Client: What is the target?

Consultant: It is a Dabb family protein from Eubacteriales, possibly a single domain of it. The site is a largely helical surface and a neighbouring strand.

Client: The target sequence is: MMITHVVFFKMKSEALGKTGNENAQELAEKFQKISEKIPGVISTETGHNYNREERFYDMCLNQKFESKEALEKYLVHPLHLKVREFVFQVIDHRIVVDYEFH

The starting binder, a nanobody, is: QVQLVETGGGLVQAGGSLRLSCAASGSTSNIYVMGWFRQAPGKEREFVATIGVRGGVTYYADSVKGRFTISRDNGKNMVYLQMHSLKPEDTAIYYCAAFVDYDDDGPQTYEYWGQGTQVTVSS

Here is the predicted structure of the unmutated complex.
Amino acid sequence: MMITHVVFFKMKSEALGKTGNENAQELAEKFQKISEKIPGVISTETGHNYNREERFYDMCLNQKFESKEALEKYLVHPLHLKVREFVFQVIDHRIVVDYEFH
Amino acid sequence: QVQLVETGGGLVQAGGSLRLSCAASGSTSNIYVMGWFRQAPGKEREFVATIGVRGGVTYYADSVKGRFTISRDNGKNMVYLQMHSLKPEDTAIYYCAAFVDYDDDGPQTYEYWGQGTQVTVSS
Repeated sequence: MMITHVVFFKMKSEALGKTGNENAQELAEKFQKISEKIPGVISTETGHNYNREERFYDMCLNQKFESKEALEKYLVHPLHLKVREFVFQVIDHRIVVDYEFH
Repeated sequence: QVQLVETGGGLVQAGGSLRLSCAASGSTSNIYVMGWFRQAPGKEREFVATIGVRGGVTYYADSVKGRFTISRDNGKNMVYLQMHSLKPEDTAIYYCAAFVDYDDDGPQTYEYWGQGTQVTVSS
């Protein structure tokens, strides 16, 4: 059973001397980069919300993994932990959905 | 809140062994990975080893592979770093870290660090 891992981020309006939009772009690039290096990641897609009202989240990360074990290996990987450090400096909050598919 | 306490550091001769322990207490149910990091004087803190709480998946820095082993005591929120074949370049303060996976609107803190324990390897 493969896994889809979906994360929605609400960005801080400003952090680390950059706007939320600049940080969202940088975050997307960081996720793409580590996905190339960590085994078991089938795909990584990022999207920036074209709706900018306060009630909307700002960006989406949609990743597919070969298995639950592949997702677990990704989450505990030191490269992911480094990106996670950046995540929590630049976001207000996030929500996560994980589901199985074939 | 999570509190982390490291023990087991000390002075050891090159080629020797040490075992570091880290006890986690407090709100530990959301911890999904624990690990060890180290910082030598004048250097940035560096990754040493991590272990996943659910699946037991481990990662090691290249510099310690084959010499260090991370393990976890399931029932006691204890993480260990068994160090063998120690070298002078392993000299550092060793920090335990815990990473939590909260749902959104949760806590302001997503990672916790201990105060560290000194490991000194003499030639």

How does it sit?

Consultant: CDR1 and CDR2 lie around target K73 to P78, while CDR3 runs past target L81, R84 and F88 to R94. Numbering is sequential along each chain, with no antibody scheme. Every structure and outcome here is computed, and none is measured. Each trial swaps binder residues in the parent, the best design so far.

Client: The first trial combines Y32F, D101E and Y110S. In CDR1, Y32 touches target L75, V76 and R84, hydrogen-bonding to R84 and the L75 backbone. In CDR3, D101 forms a salt bridge with target R94, and Y110 rests on target F88. Do these swaps reduce predicted affinity?

Consultant: No, they leave it about as is, so the parent stays. F32 loses the hydrogen bonds but adds target L81, E101 gives up the bridge, and S110 still meets F88. Gains and losses may be cancelling.

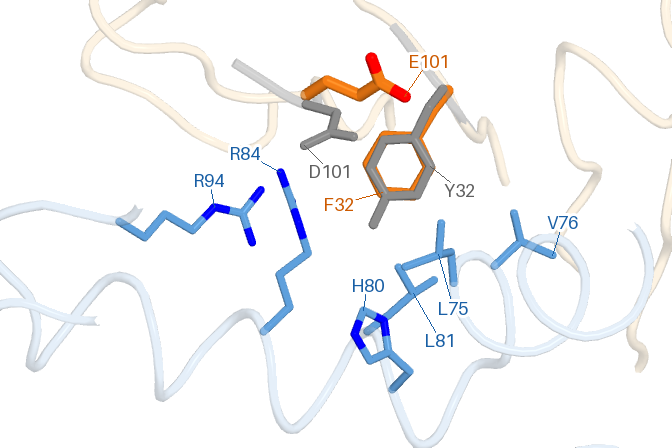
Y32F and D101E near target L75, V76, L81, R84 and R94, with old side chains gray, new ones orange and target residues blue. Only one of the repeated predictions is pictured each time, with dashes for its possible hydrogen bonds; the discussion ignores those that don't recur across predictions.

Client: Binder G52, in CDR2, only grazes target V76. Assess whether G52L damages binding.

Consultant: It doesn't; predicted binding improves, and G52L is carried forward. Leucine lies against target E72 and V76, probably filling space that glycine leaves empty. The pose shifts: binder Y32 and V57 leave V76, V57 reaches E72, binder T58 bonds through its backbone to target K73, and binder Y59 trades its hydrogen bond to the K73 backbone for one to target H77.

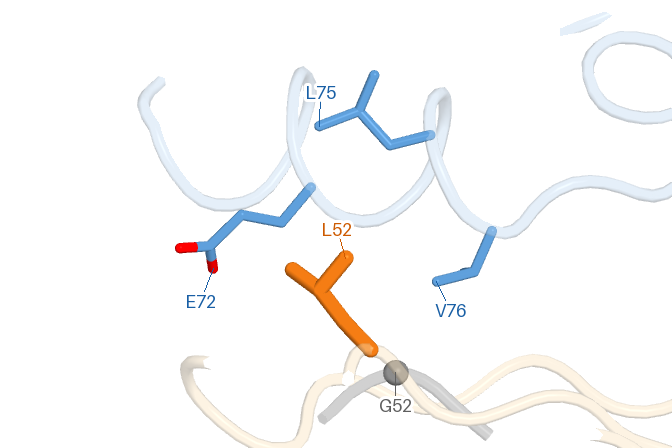
G52L beside target E72, L75 and V76.

Client: That Y59, in CDR2, also leans on target H77 and P78. True or false: with Y59D, the binder no longer binds as well as the parent.

Consultant: True, it is predicted to bind less well. Aspartate only skims target V76, H77 and P78, and the hydrogen bond goes. It is probably too short and polar to replace the ring.

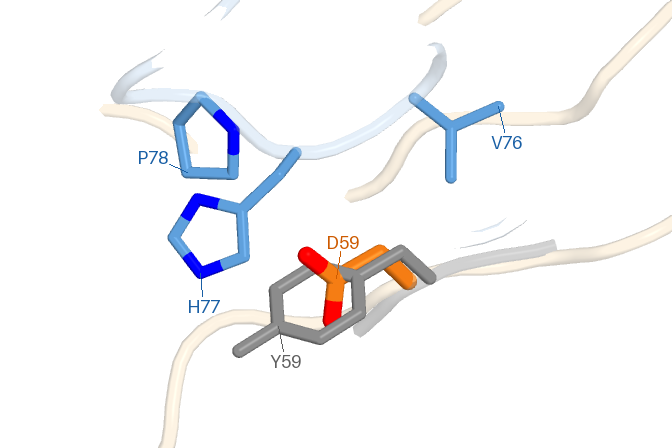
Y59D near target V76, H77 and P78.

Client: Binder Y110 rests on target F88. Does Y110S alone reduce affinity?

Consultant: No, it raises predicted affinity and joins the parent. Serine still touches F88, binder V100 and Y102 now reach it too, and Y102 also meets target I91. Removing the bulky ring may let the rest of CDR3 settle closer.

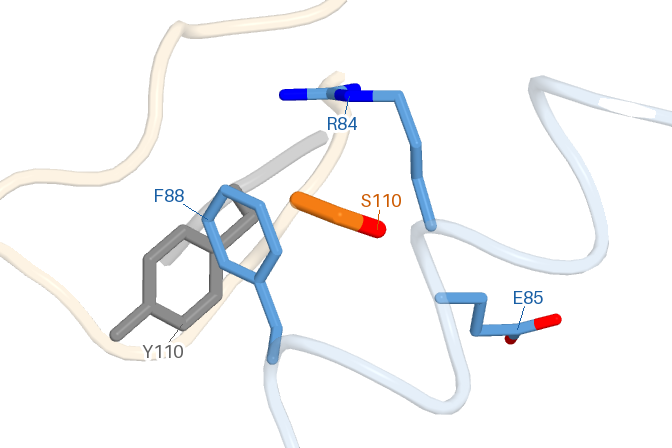
Y110S with target R84, E85 and F88.

Client: Next come V57I, Y102R and D104L. In CDR2, V57 touches target E72 and K73. In CDR3, Y102 covers target F88, I91, D92 and R94, bonding to the I91 and D92 backbone, while D104 hydrogen-bonds to target H93. Assess whether this set damages binding.

Consultant: It does; predicted binding suffers badly. I57 adds target E69. R102 keeps the backbone bonds but packs only against F88, L104 hardly reaches H93, and binder V100 comes off F88. Weaker contact along the strand is a plausible cause, though no swap can be singled out.

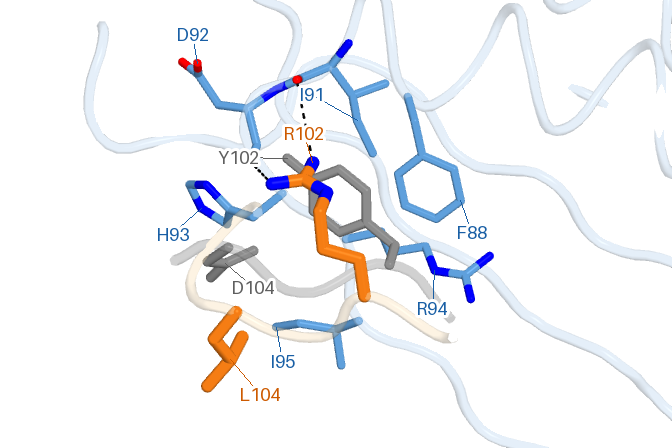
Y102R and D104L along target F88 and I91 to I95.

Client: Binder V33, in CDR1, sits against target V76. True or false: with V33F, the binder falls behind the parent.

Consultant: True, and by a large predicted margin. The ring reaches target V76, L81 and R84, but binder Y32 loses R84, T58 loses its bond to target K73, and V100 loses target F88. The ring seems too big for this spot, displacing contacts across the interface.

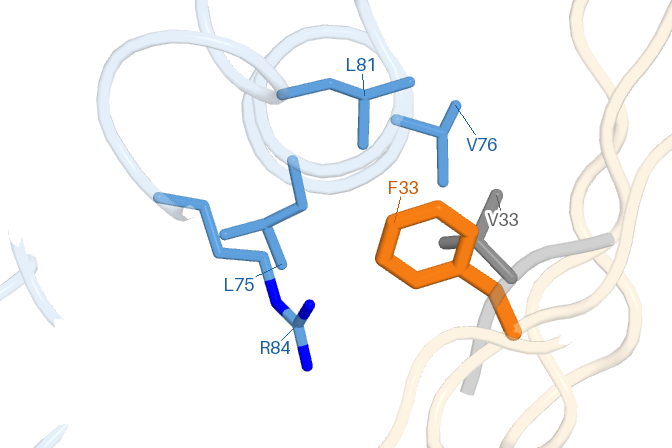
V33F among target L75, V76, L81 and R84.

Client: Back to binder Y59, on target H77 and P78. Does Y59R reduce affinity?

Consultant: Yes, the predicted drop is large. Arginine merely brushes target L75 and V76, and the pose moves. Binder T50 loses its hydrogen bond to the V76 backbone, V57 leaves target E72, and T58 lets go of target K73. Since either charge fares worse here, tyrosine's flat ring and hydrogen bond probably help seat CDR2.

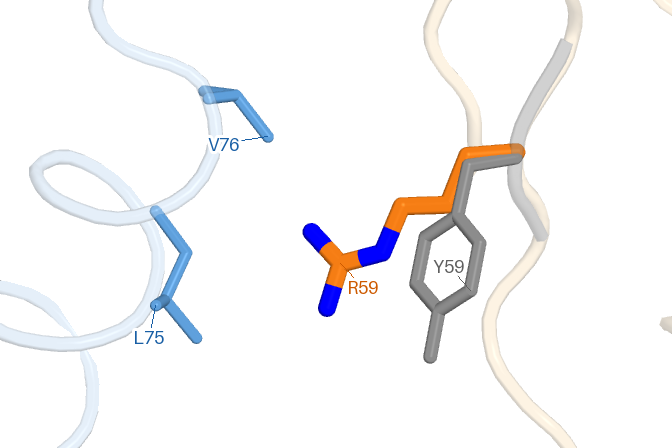
Y59R near target L75 and V76, with the old binder laid onto the new pose.

Client: Binder L52 contacts target E72 and V76. Assess whether L52M damages binding.

Consultant: It does; modelled binding suffers. Methionine keeps those partners and adds target L75, so the contacts don't explain the loss. Leucine's branched, less flexible shape may simply fit better.

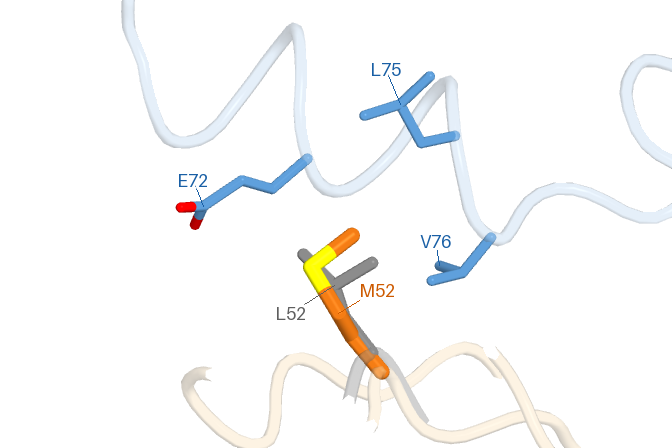
L52M beside target E72, L75 and V76.

Client: Binder D101 has its salt bridge to target R94. True or false: D101S weakens binding relative to the parent.

Consultant: True, the prediction is weaker. Serine makes only glancing contact with target R84 and F88, and the bridge is gone. That may be the cost, although the first trial loses the same bridge alongside other swaps and holds level.

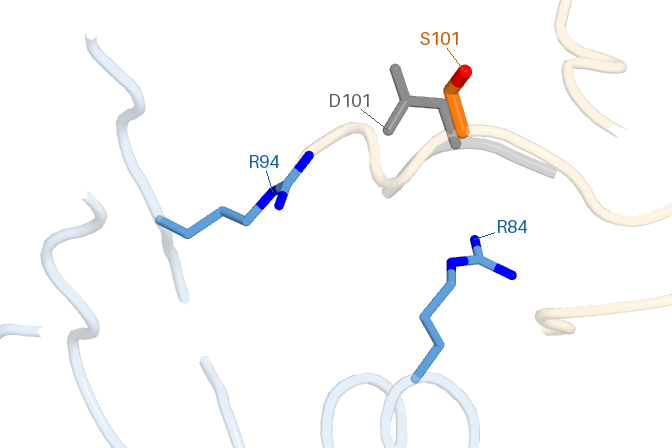
D101S with target R84 and R94.

Client: Now Y32F with Y102F. Binder Y32 touches target L75 and R84, and Y102 spans target F88, I91, D92 and R94, with hydrogen bonds to the backbone. Does the pair reduce affinity?

Consultant: No, it raises predicted affinity, and both swaps are kept. F32 holds R84, while F102 keeps the packing without the hydrogen bonds. Binder D101 also loses its bridge to R94, so that bridge appears dispensable here. Ring packing may matter more than the hydroxyls, but the contacts don't explain the gain, and neither swap is tested alone.

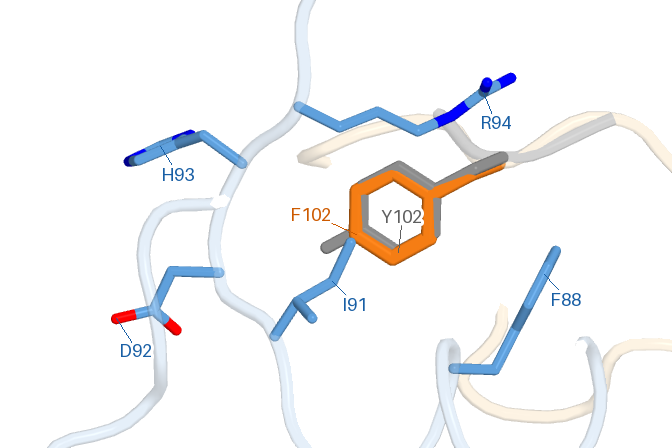
Y102F against target F88 and I91 to R94.

Client: Binder V100, in CDR3, touches target F88 and bonds through its backbone to target R84. Assess whether V100M damages binding.

Consultant: It doesn't; predicted binding is stable, and the parent stays. Methionine keeps the backbone bond but leaves F88, while binder D101 regains target R94. The two effects may offset each other.

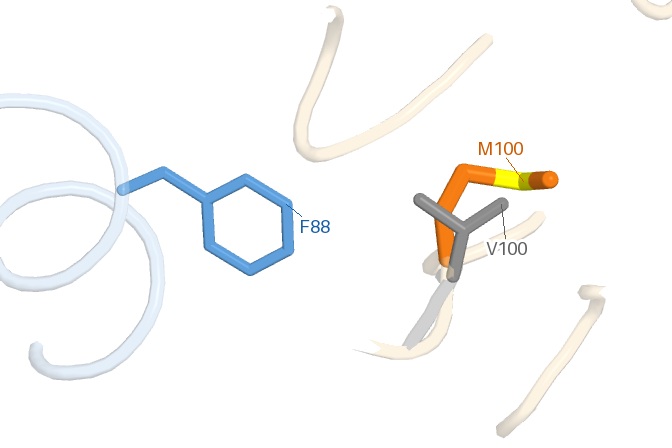
V100M near target F88.

Client: Take V57Y and D104R. Binder V57 lies on target E72 and K73, and D104 bonds to target H93. True or false: with these, the binder no longer matches the parent.

Consultant: False; it is predicted to bind about as well, and neither swap is kept. Y57 adds target E69 and V76, binder Y59 gains K73 and V76, and R104 trades the H93 bond for a salt bridge with target D92. However, binder T58 loses K73 and F102 loses target R94, so it looks like an even exchange.

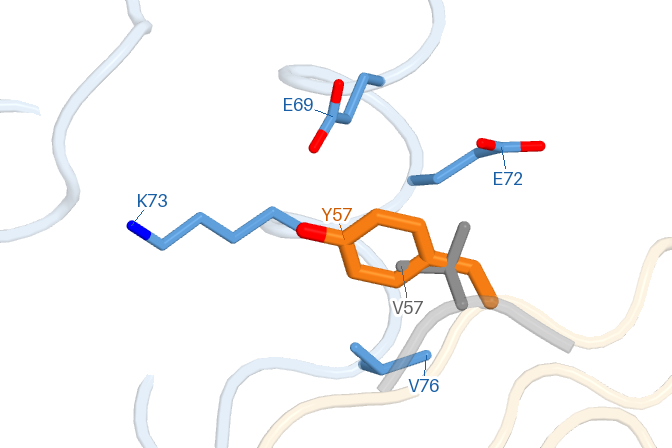
V57Y with target E69, E72, K73 and V76.

Client: What about V57D, V100M and T109K? Binder V57 meets target E72 and K73, V100 meets target R84 and F88, and T109, in CDR3, scarcely touches F88. Do they reduce affinity?

Consultant: Yes, sharply in the prediction, which finds no reliable placement for the binder. V100M alone is neutral, so suspicion falls on the new charges. Aspartate could be repelled by target E69 and E72, but its effect can't be separated from the lysine's.

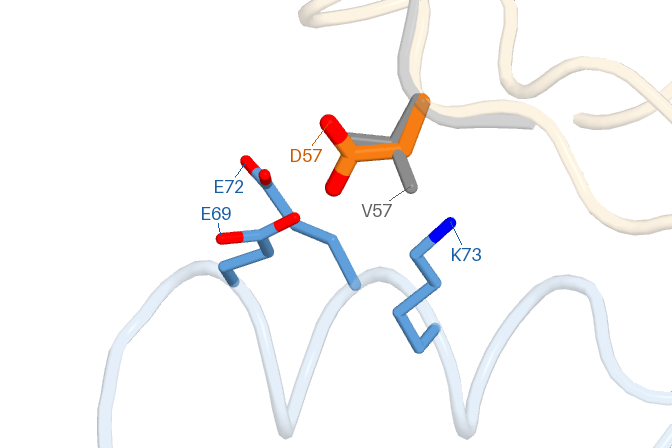
V57D near target E69, E72 and K73, with the variant laid onto the earlier design's pose.

Client: Binder T109 has just that faint contact with target F88. Assess whether T109P damages binding.

Consultant: It doesn't; computed binding holds steady, and the parent is unchanged. Proline is equally marginal to F88, and the loop apparently tolerates its rigidity.

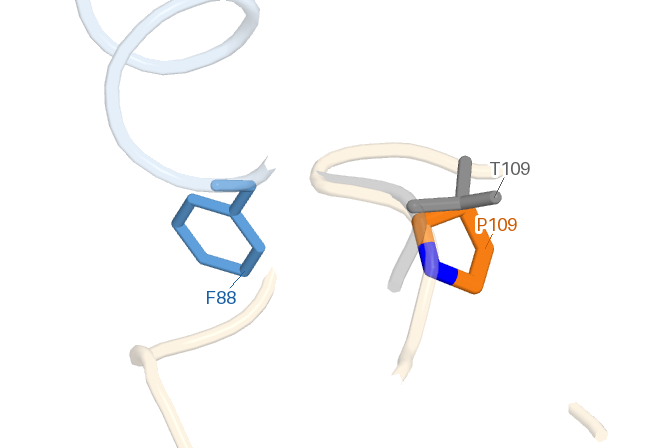
T109P near target F88.

Client: Consider G55T, V100I and E111A. In CDR2, G55 has no steady contact. In CDR3, V100 holds target R84 and F88, and E111 sits near the like charge of target E85. True or false: this set binds less well than the parent.

Consultant: False; it is predicted to bind better, and all three are carried forward. T55 reaches target E72, I100 keeps valine's contacts, and A111 has no lasting partner. Added packing and relief of charge repulsion could both help, but the credit belongs to the set.

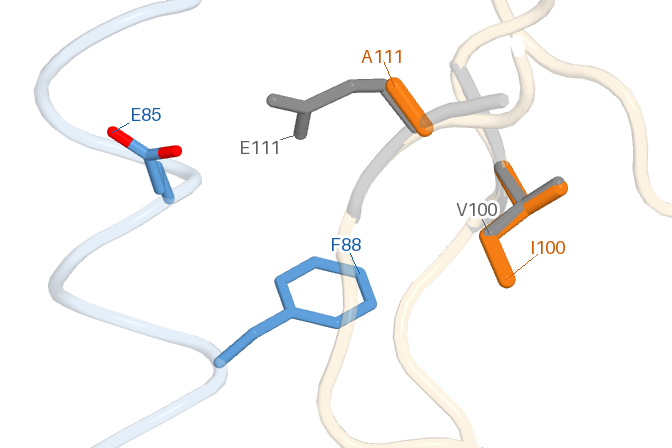
V100I and E111A with target E85 and F88.

Client: Then T50K and S110G. Binder T50, in CDR2, hydrogen-bonds to the backbone of target V76, and S110 touches target F88. Do these reduce affinity?

Consultant: Yes, predicted affinity falls steeply, and no dependable pose emerges. A long, charged lysine may not fit where threonine bonds, and glycine may loosen CDR3. Either or both could be responsible.

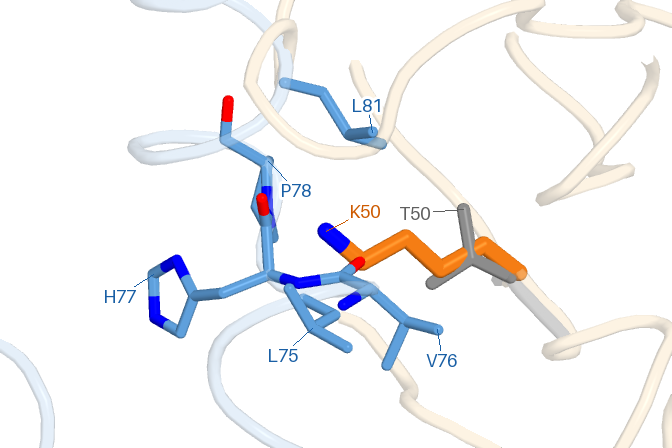
T50K near target L75 to P78 and L81, with the variant laid onto the earlier design's pose.

Client: Which design is best overall?

Consultant: The one carrying Y32F, G52L, G55T, V100I, Y102F, Y110S and E111A. It is predicted to bind far better than the start, with a confidently modelled interface.

Its sequence is: QVQLVETGGGLVQAGGSLRLSCAASGSTSNIFVMGWFRQAPGKEREFVATILVRTGVTYYADSVKGRFTISRDNGKNMVYLQMHSLKPEDTAIYYCAAFIDFDDDGPQTSAYWGQGTQVTVSS

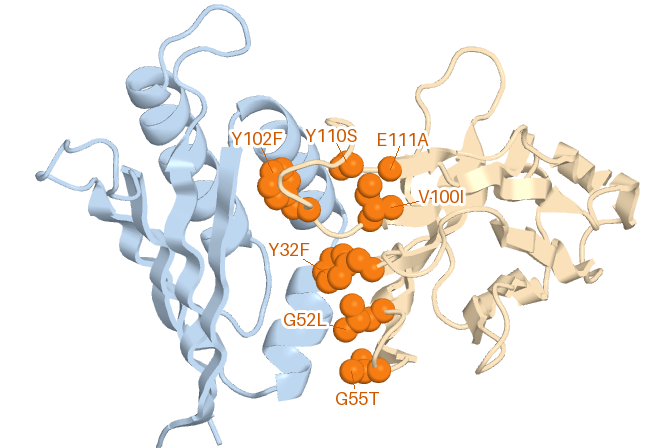
The whole final complex, target pale blue and binder pale orange, with side chains that differ from the start as orange spheres.

Client: So what does this target want from a binder?

Consultant: Around target E72 to P78, the predictions favor leucine at binder 52, a compact valine at 33 and tyrosine at 59. The best design also keeps T50 bonded to the V76 backbone, and F32, F47 and F99 against target R84, P78 and L81 respectively.

Around target F88 and the strand, they favor a small serine at binder 110, with a branched hydrophobic residue at 100 and an aromatic ring at 102. Aspartate is preferred to serine at 101, though its salt bridge comes and goes. D104 bonds to target H93, and a neutral residue at 111 may avoid repulsion from target E85.

They disfavor a large ring at binder 33, methionine at 52 and either charge at 59. New charges at 50, 57, 102 and 109 are suspect, though seen only in combinations. Extra contacts alone are a poor guide: the predictions favor side chains that fit without dislodging their neighbours.